Researcher: The target is an AAA domain-containing protein from Pseudomonadota.

Target sequence: MSKILAVTNQKGGVGKTTTSVNLAASLAATKRRILLIDMDPQGNATMGSGINKHELATTSCDVLLGDAEIDATIISLEDWRYDLLPGNSELTLAEVKLMNMFGREFKLKTALEAVSANYDYIIIDCPSSLNMPISRI

Starting minibinder: SPPGEEYVFPITAEGWLDEDGNDVFLFTIIYYDSNGDEDAVKLELNPAIGSYIAKDADGNILEEFDTEYELFDYLDDVLDEADQ

Modeller: All structures and binding effects here are computed predictions, not measurements.

Researcher: Does p.Ile11His make this a weaker binder?

Modeller: Yes, it is predicted to be weaker. In the binder's first strand, Ile11 rests against target Leu5, Ala6 and Val7, with backbone hydrogen bonds to Ala6 and Thr8. Histidine holds none of these and the pose shifts, suggesting that a polar ring suits this hydrophobic patch poorly.

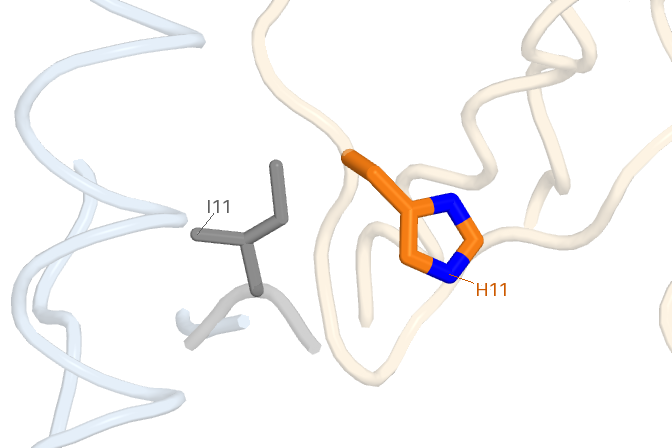
Old binder overlaid on the p.Ile11His pose, with the old side chain gray and the new orange; target residues, blue elsewhere, are too distant to draw. Here and below, any dashes link polar atoms that lie close in one sampled model; the description keeps to bonds found in a majority of the models.

Researcher: Would you keep or drop p.Asp83Val?

Modeller: Either way; predicted binding hardly shifts. The binder's helical Asp83 only grazes target Met1, and valine finds no lasting partner. The starting design remains the running best.

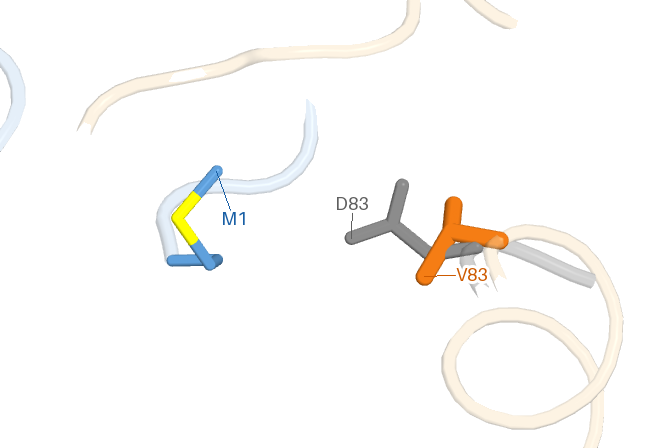
The p.Asp83Val swap beside target Met1.

Researcher: Which way does p.Glu68Leu shift affinity?

Modeller: Upward, by prediction, making this the running best. The binder's helix trades a hydrogen bond to target Ser26 for leucine packing against Ser26 and Thr30. This face of the target helix seems to favor nonpolar contact despite its hydroxyl groups.

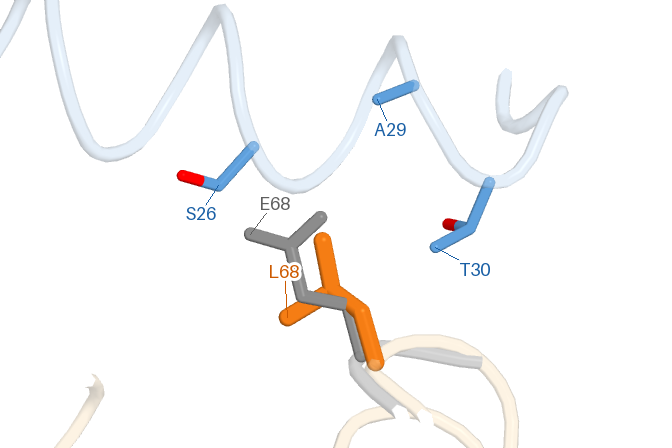
The p.Glu68Leu swap with target Ser26, Ala29 and Thr30.

Researcher: Is p.Phe9Pro a downgrade from the running best?

Modeller: Yes, a large predicted downgrade. Binder Phe9 lies against target Leu5 and forms backbone hydrogen bonds with Ile4 and Ala6; proline loses them all. Lacking an amide hydrogen and restricting the backbone, it probably disrupts the pairing between binder and target strands.

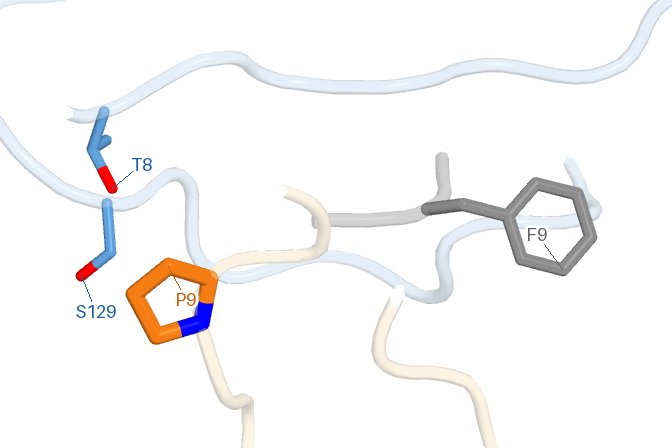
Old binder overlaid on the p.Phe9Pro pose, with target Thr8 and Ser129.

Researcher: Does p.Ile30Lys with p.Gln84Ser hold the target more firmly?

Modeller: No, about as firmly in the model, so neither carries forward. In the binder's second strand, lysine only brushes target Ile134, where isoleucine packed. At the binder's tail, serine loses a faint contact with target Arg136. Contacts gained elsewhere may compensate.

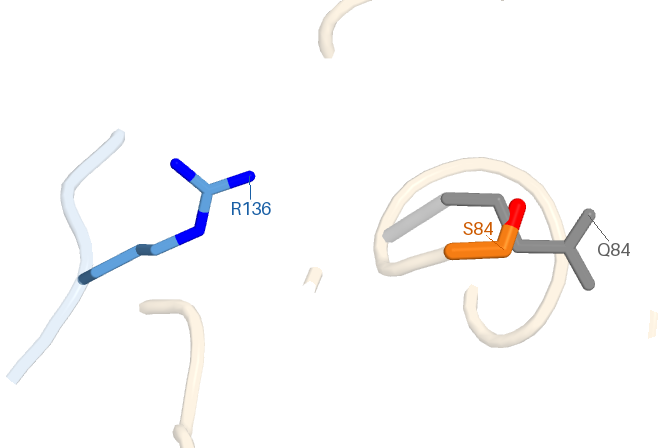
The p.Gln84Ser swap beside target Arg136.

Researcher: Could you tell me whether p.Ile11Val weakens binding?

Modeller: It strengthens predicted binding, in fact, and joins the running best. Valine stops packing against target Ala6 but retains Leu5, Val7 and the backbone bonds. A smaller side chain that remains hydrophobic and strand-favoring may fit more comfortably.

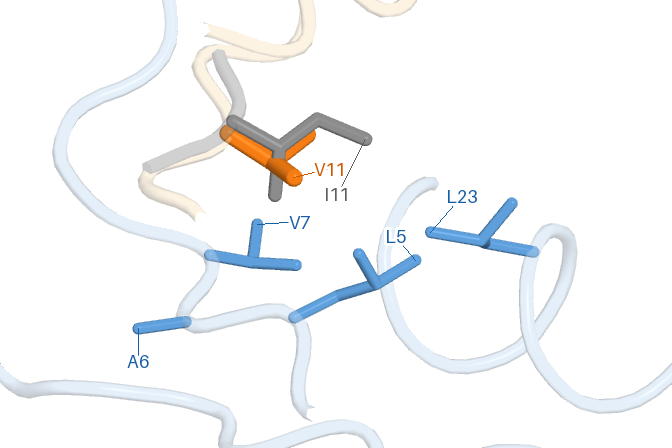
The p.Ile11Val swap with target Leu5, Ala6, Val7 and Leu23.

Researcher: Should p.Asp76Pro stay or go?

Modeller: Drop it; predicted binding suffers badly. Binder Asp76 makes a salt bridge with target Arg32 and a hydrogen bond to Tyr121. Proline makes neither, merely skimming target Lys3 and Tyr121, and probably distorts the binder's helix too.

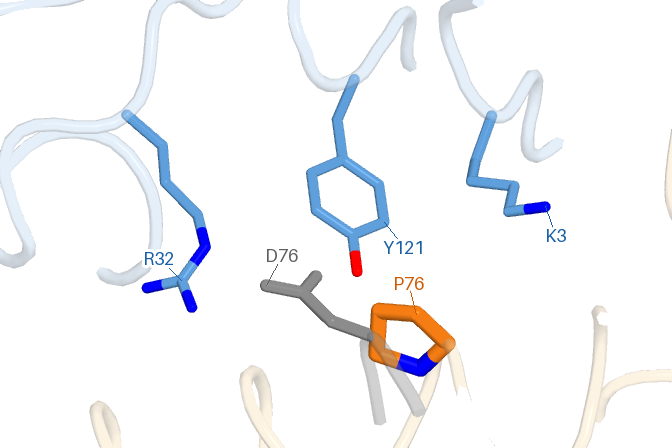
The p.Asp76Pro swap with target Lys3, Arg32 and Tyr121.

Researcher: Predict the direction in which p.Glu5Asp moves affinity.

Modeller: Neither direction; expected affinity is about unchanged, so Glu5 stays. Shortening this binder loop residue removes its packing and salt bridge with target Arg136. That pairing apparently adds little, perhaps because water competes for the charges.

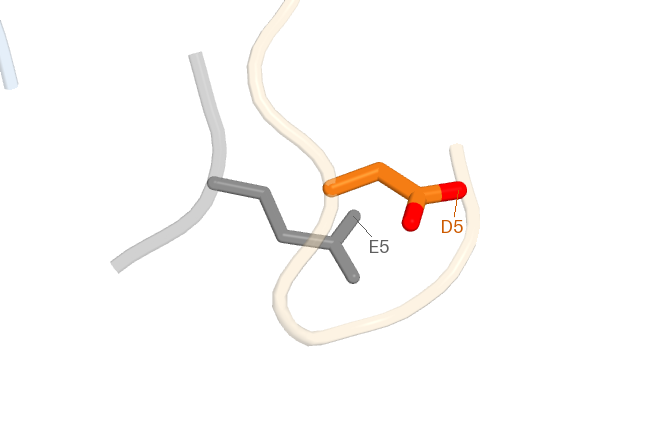
Old binder overlaid on the p.Glu5Asp pose, with no target residue near enough to draw.

Researcher: Should p.Val11Met with p.Ala13Ser count as a downgrade?

Modeller: Yes, a predicted downgrade. Methionine preserves the backbone bonds but exchanges target Leu5 for Leu23, while serine, along the same binder strand, adds hydrogen bonds to target Gln10 and Thr19. Methionine may be too long, though this variant cannot separate the swaps.

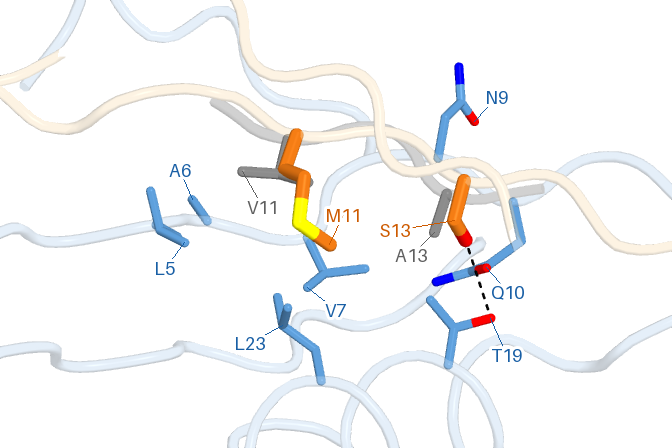
The p.Val11Met and p.Ala13Ser swaps with target Leu5, Val7, Gln10, Thr19 and Leu23.

Researcher: Does p.Phe25Ile leave the target bound more firmly?

Modeller: No, predicted binding is about as firm, and Phe25 stays. Both side chains reach target Asn22 from the binder's second strand, so that contact seems not to require a ring.

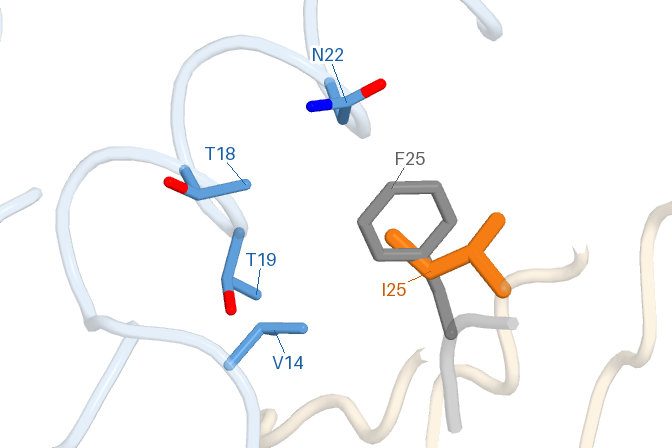
The p.Phe25Ile swap with target Val14, Thr18, Thr19 and Asn22.

Researcher: Is the variant with p.Phe27Tyr and p.Tyr69Gln weaker?

Modeller: No, it is modelled as stronger and becomes the running best. On the binder's second strand, Tyr27 keeps the ring's packing against target Thr19 and Leu23, adding hydrogen bonds to their backbones and to Asn22. On the binder's helix, Gln69 retains target Thr30 but loses Lys31. The new hydrogen bonds could explain the gain, but neither swap is tested alone.

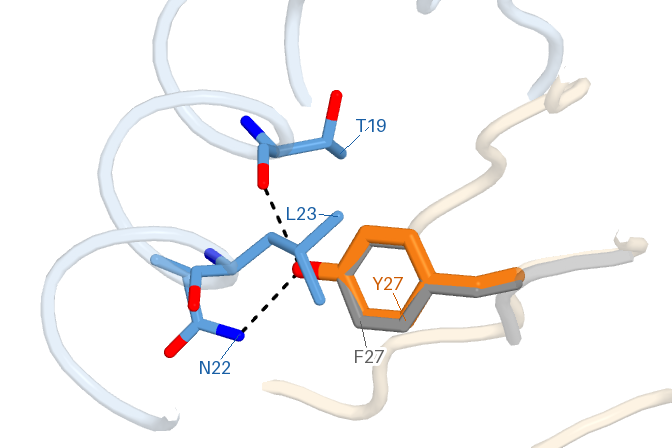
The p.Phe27Tyr swap with target Thr19, Asn22 and Leu23.

Researcher: On this background, would you keep or drop p.Glu5Asp?

Modeller: Either way; predicted binding again holds level, and Glu5 remains. Aspartate gives up packing against target Arg136 for a glancing contact with Met1, further suggesting that this loop position contributes little.

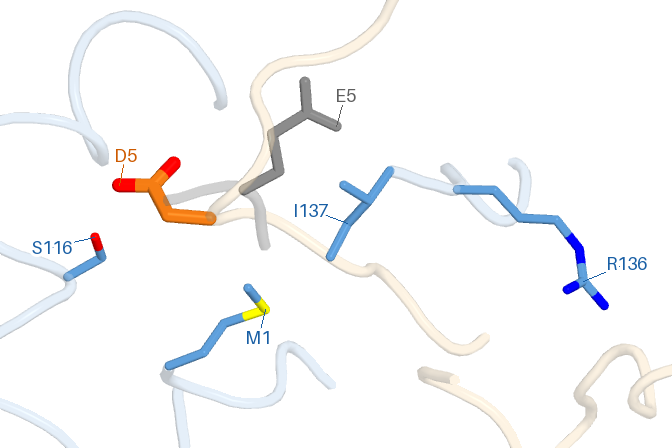
The p.Glu5Asp swap with target Met1, Ser116, Arg136 and Ile137.

Researcher: Where does affinity go with p.Val8His and p.Phe72Thr?

Modeller: Downward, by prediction. In the binder's first strand, histidine keeps target Ile4 and adds Ala6, but loses Met132 and the backbone bond to Ser135. In the helix, threonine keeps target Leu27 and packs against Thr30 and Arg32, but loses Leu23, Ser26 and a hydrogen bond to Arg32. Both swaps reduce hydrophobicity, and either could be responsible.

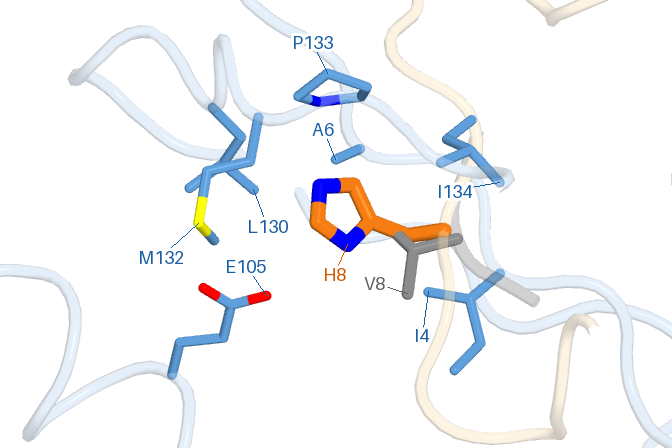
The p.Val8His swap with target Ile4, Ala6, Met132 and Ile134.

Researcher: Is p.Glu6Leu with p.Phe25Ile a step down?

Modeller: No, a lateral move in the model, and neither is adopted. In the binder's loop, leucine trades hydrogen bonds to target Ser2 and Ser116 for packing against Leu112 and Glu113. Binder Ile25 loses target Thr18 and Thr19 and scarcely reaches Asn22. Gains and losses may cancel.

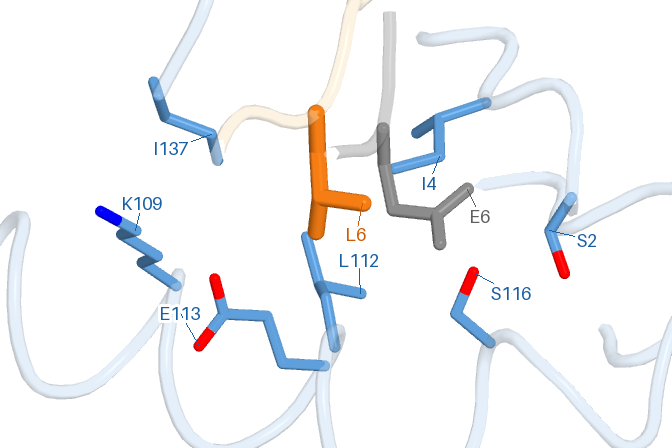
The p.Glu6Leu swap with target Ser2, Ile4, Leu112, Glu113 and Ser116.

Researcher: Does p.Glu6Leu alone give a firmer hold?

Modeller: No, the predicted hold is similar, so Glu6 stays. Leucine lies against target Ser2, Ile4, Leu112, Ser116 and Ile137, preserving the backbone bond to Ile137. Packing apparently substitutes for glutamate's hydrogen bonds.

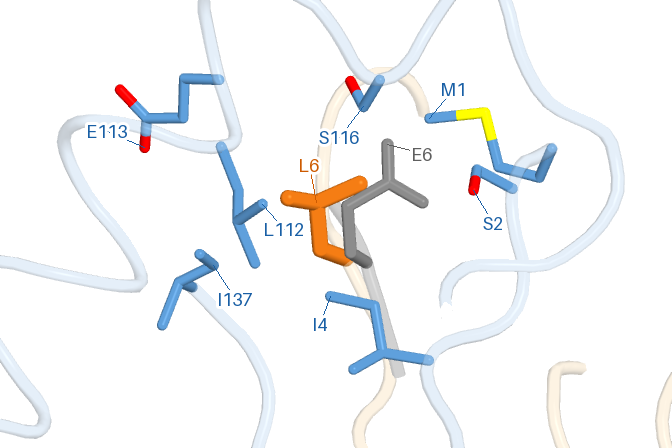
The p.Glu6Leu swap with target Ser2, Ile4, Leu112, Ser116 and Ile137.

Researcher: I wonder whether p.Asp83Met weakens the binder.

Modeller: Not weaker, just equivalent by prediction, and it is not adopted. Binder Asp83 now has a salt bridge with target Arg136, which methionine exchanges for packing against Met1 and Lys3. Together with the valine result, this suggests a tolerant helix end.

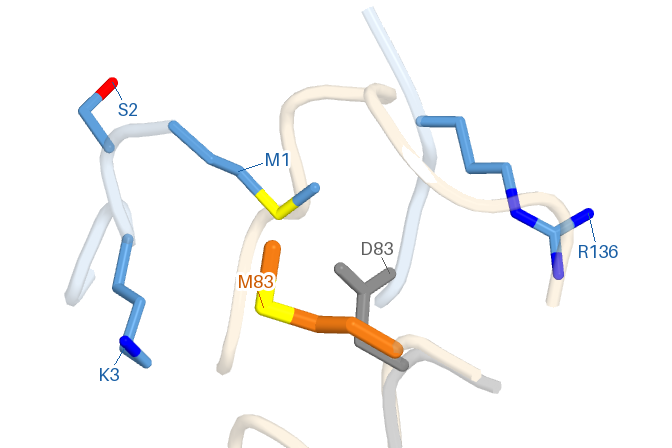
The p.Asp83Met swap with target Met1, Ser2, Lys3 and Arg136.

Researcher: Would you keep or drop p.Ala13Ser with p.Leu68Val?

Modeller: Either way; computed binding is similar, so the running best stands. Serine gains a hydrogen bond to target Thr19 but loses the backbone bond to Lys11, while valine only grazes target Ser26 and Thr30. The effects could be small or offsetting.

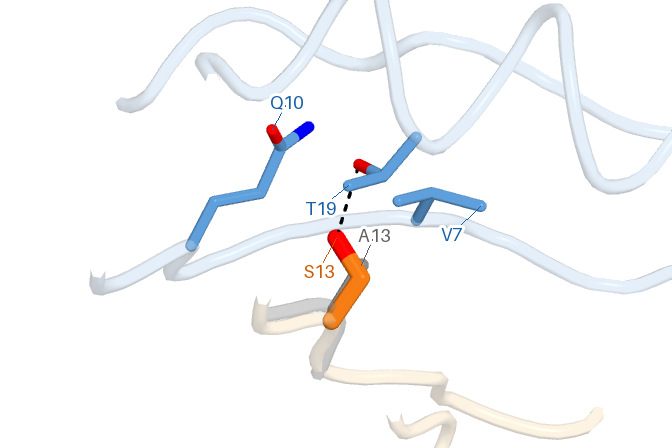
The p.Ala13Ser swap with target Val7, Gln10 and Thr19.

Researcher: In which direction does p.Tyr27Leu move affinity?

Modeller: Downward; affinity is expected to drop. Leucine loses tyrosine's hydrogen bonds and hardly reaches target Thr19 and Leu23, while binder Phe25 loses packing against target Thr19 and Asn22. Tyrosine's reach and hydroxyl may both matter.

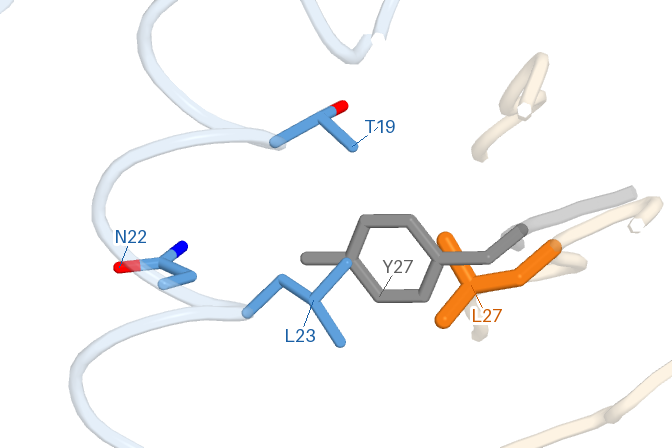
The p.Tyr27Leu swap with target Thr19, Asn22 and Leu23.

Researcher: Would you call p.Tyr7Val a downgrade?

Modeller: No, essentially a lateral move by prediction, so Tyr7 stays. This first-strand binder position loses target Ile134 and a backbone bond to Ile4 but still meets Arg136. The contacts do not explain why those losses cost so little.

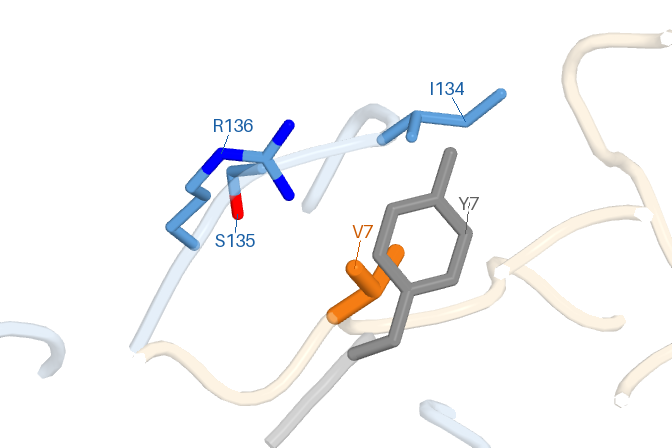
The p.Tyr7Val swap with target Ile134, Ser135 and Arg136.

Researcher: Which design is best overall?

Modeller: The one carrying p.Ile11Val, p.Phe27Tyr, p.Glu68Leu and p.Tyr69Gln. It is predicted to bind far better than the start, with a confidently modelled interface.

Final sequence: SPPGEEYVFPVTAEGWLDEDGNDVFLYTIIYYDSNGDEDAVKLELNPAIGSYIAKDADGNILEEFDTLQELFDYLDDVLDEADQ

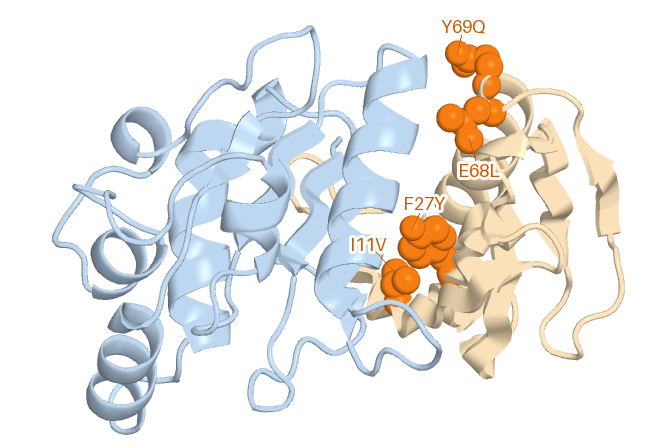
The final complex, with the target pale blue, the binder pale orange and side chains differing from the start as orange spheres.

Researcher: What does this target want from a binder?

Modeller: The predictions favor a binder strand whose backbone pairs with target Ile4, Ala6 and Thr8. It carries hydrophobic side chains at positions 8, 9 and 11, with compact valine the best tried at 11.

Against the target helix spanning Thr19 to Thr30, they favor a hydrogen-bonding aromatic at binder position 27, leucine over glutamate at 68, and probably a large hydrophobic residue at 72. An acid at binder position 76 complements target Arg32 and Tyr121, although proline cannot separate the value of that charge from that of an intact helix.

Binder positions 5, 6, 7, 25 and 83 tolerate the swaps tried. The predictions argue against histidine at 11, leucine at 27 and, above all, proline at 9 in the pairing strand or 76 in the helix.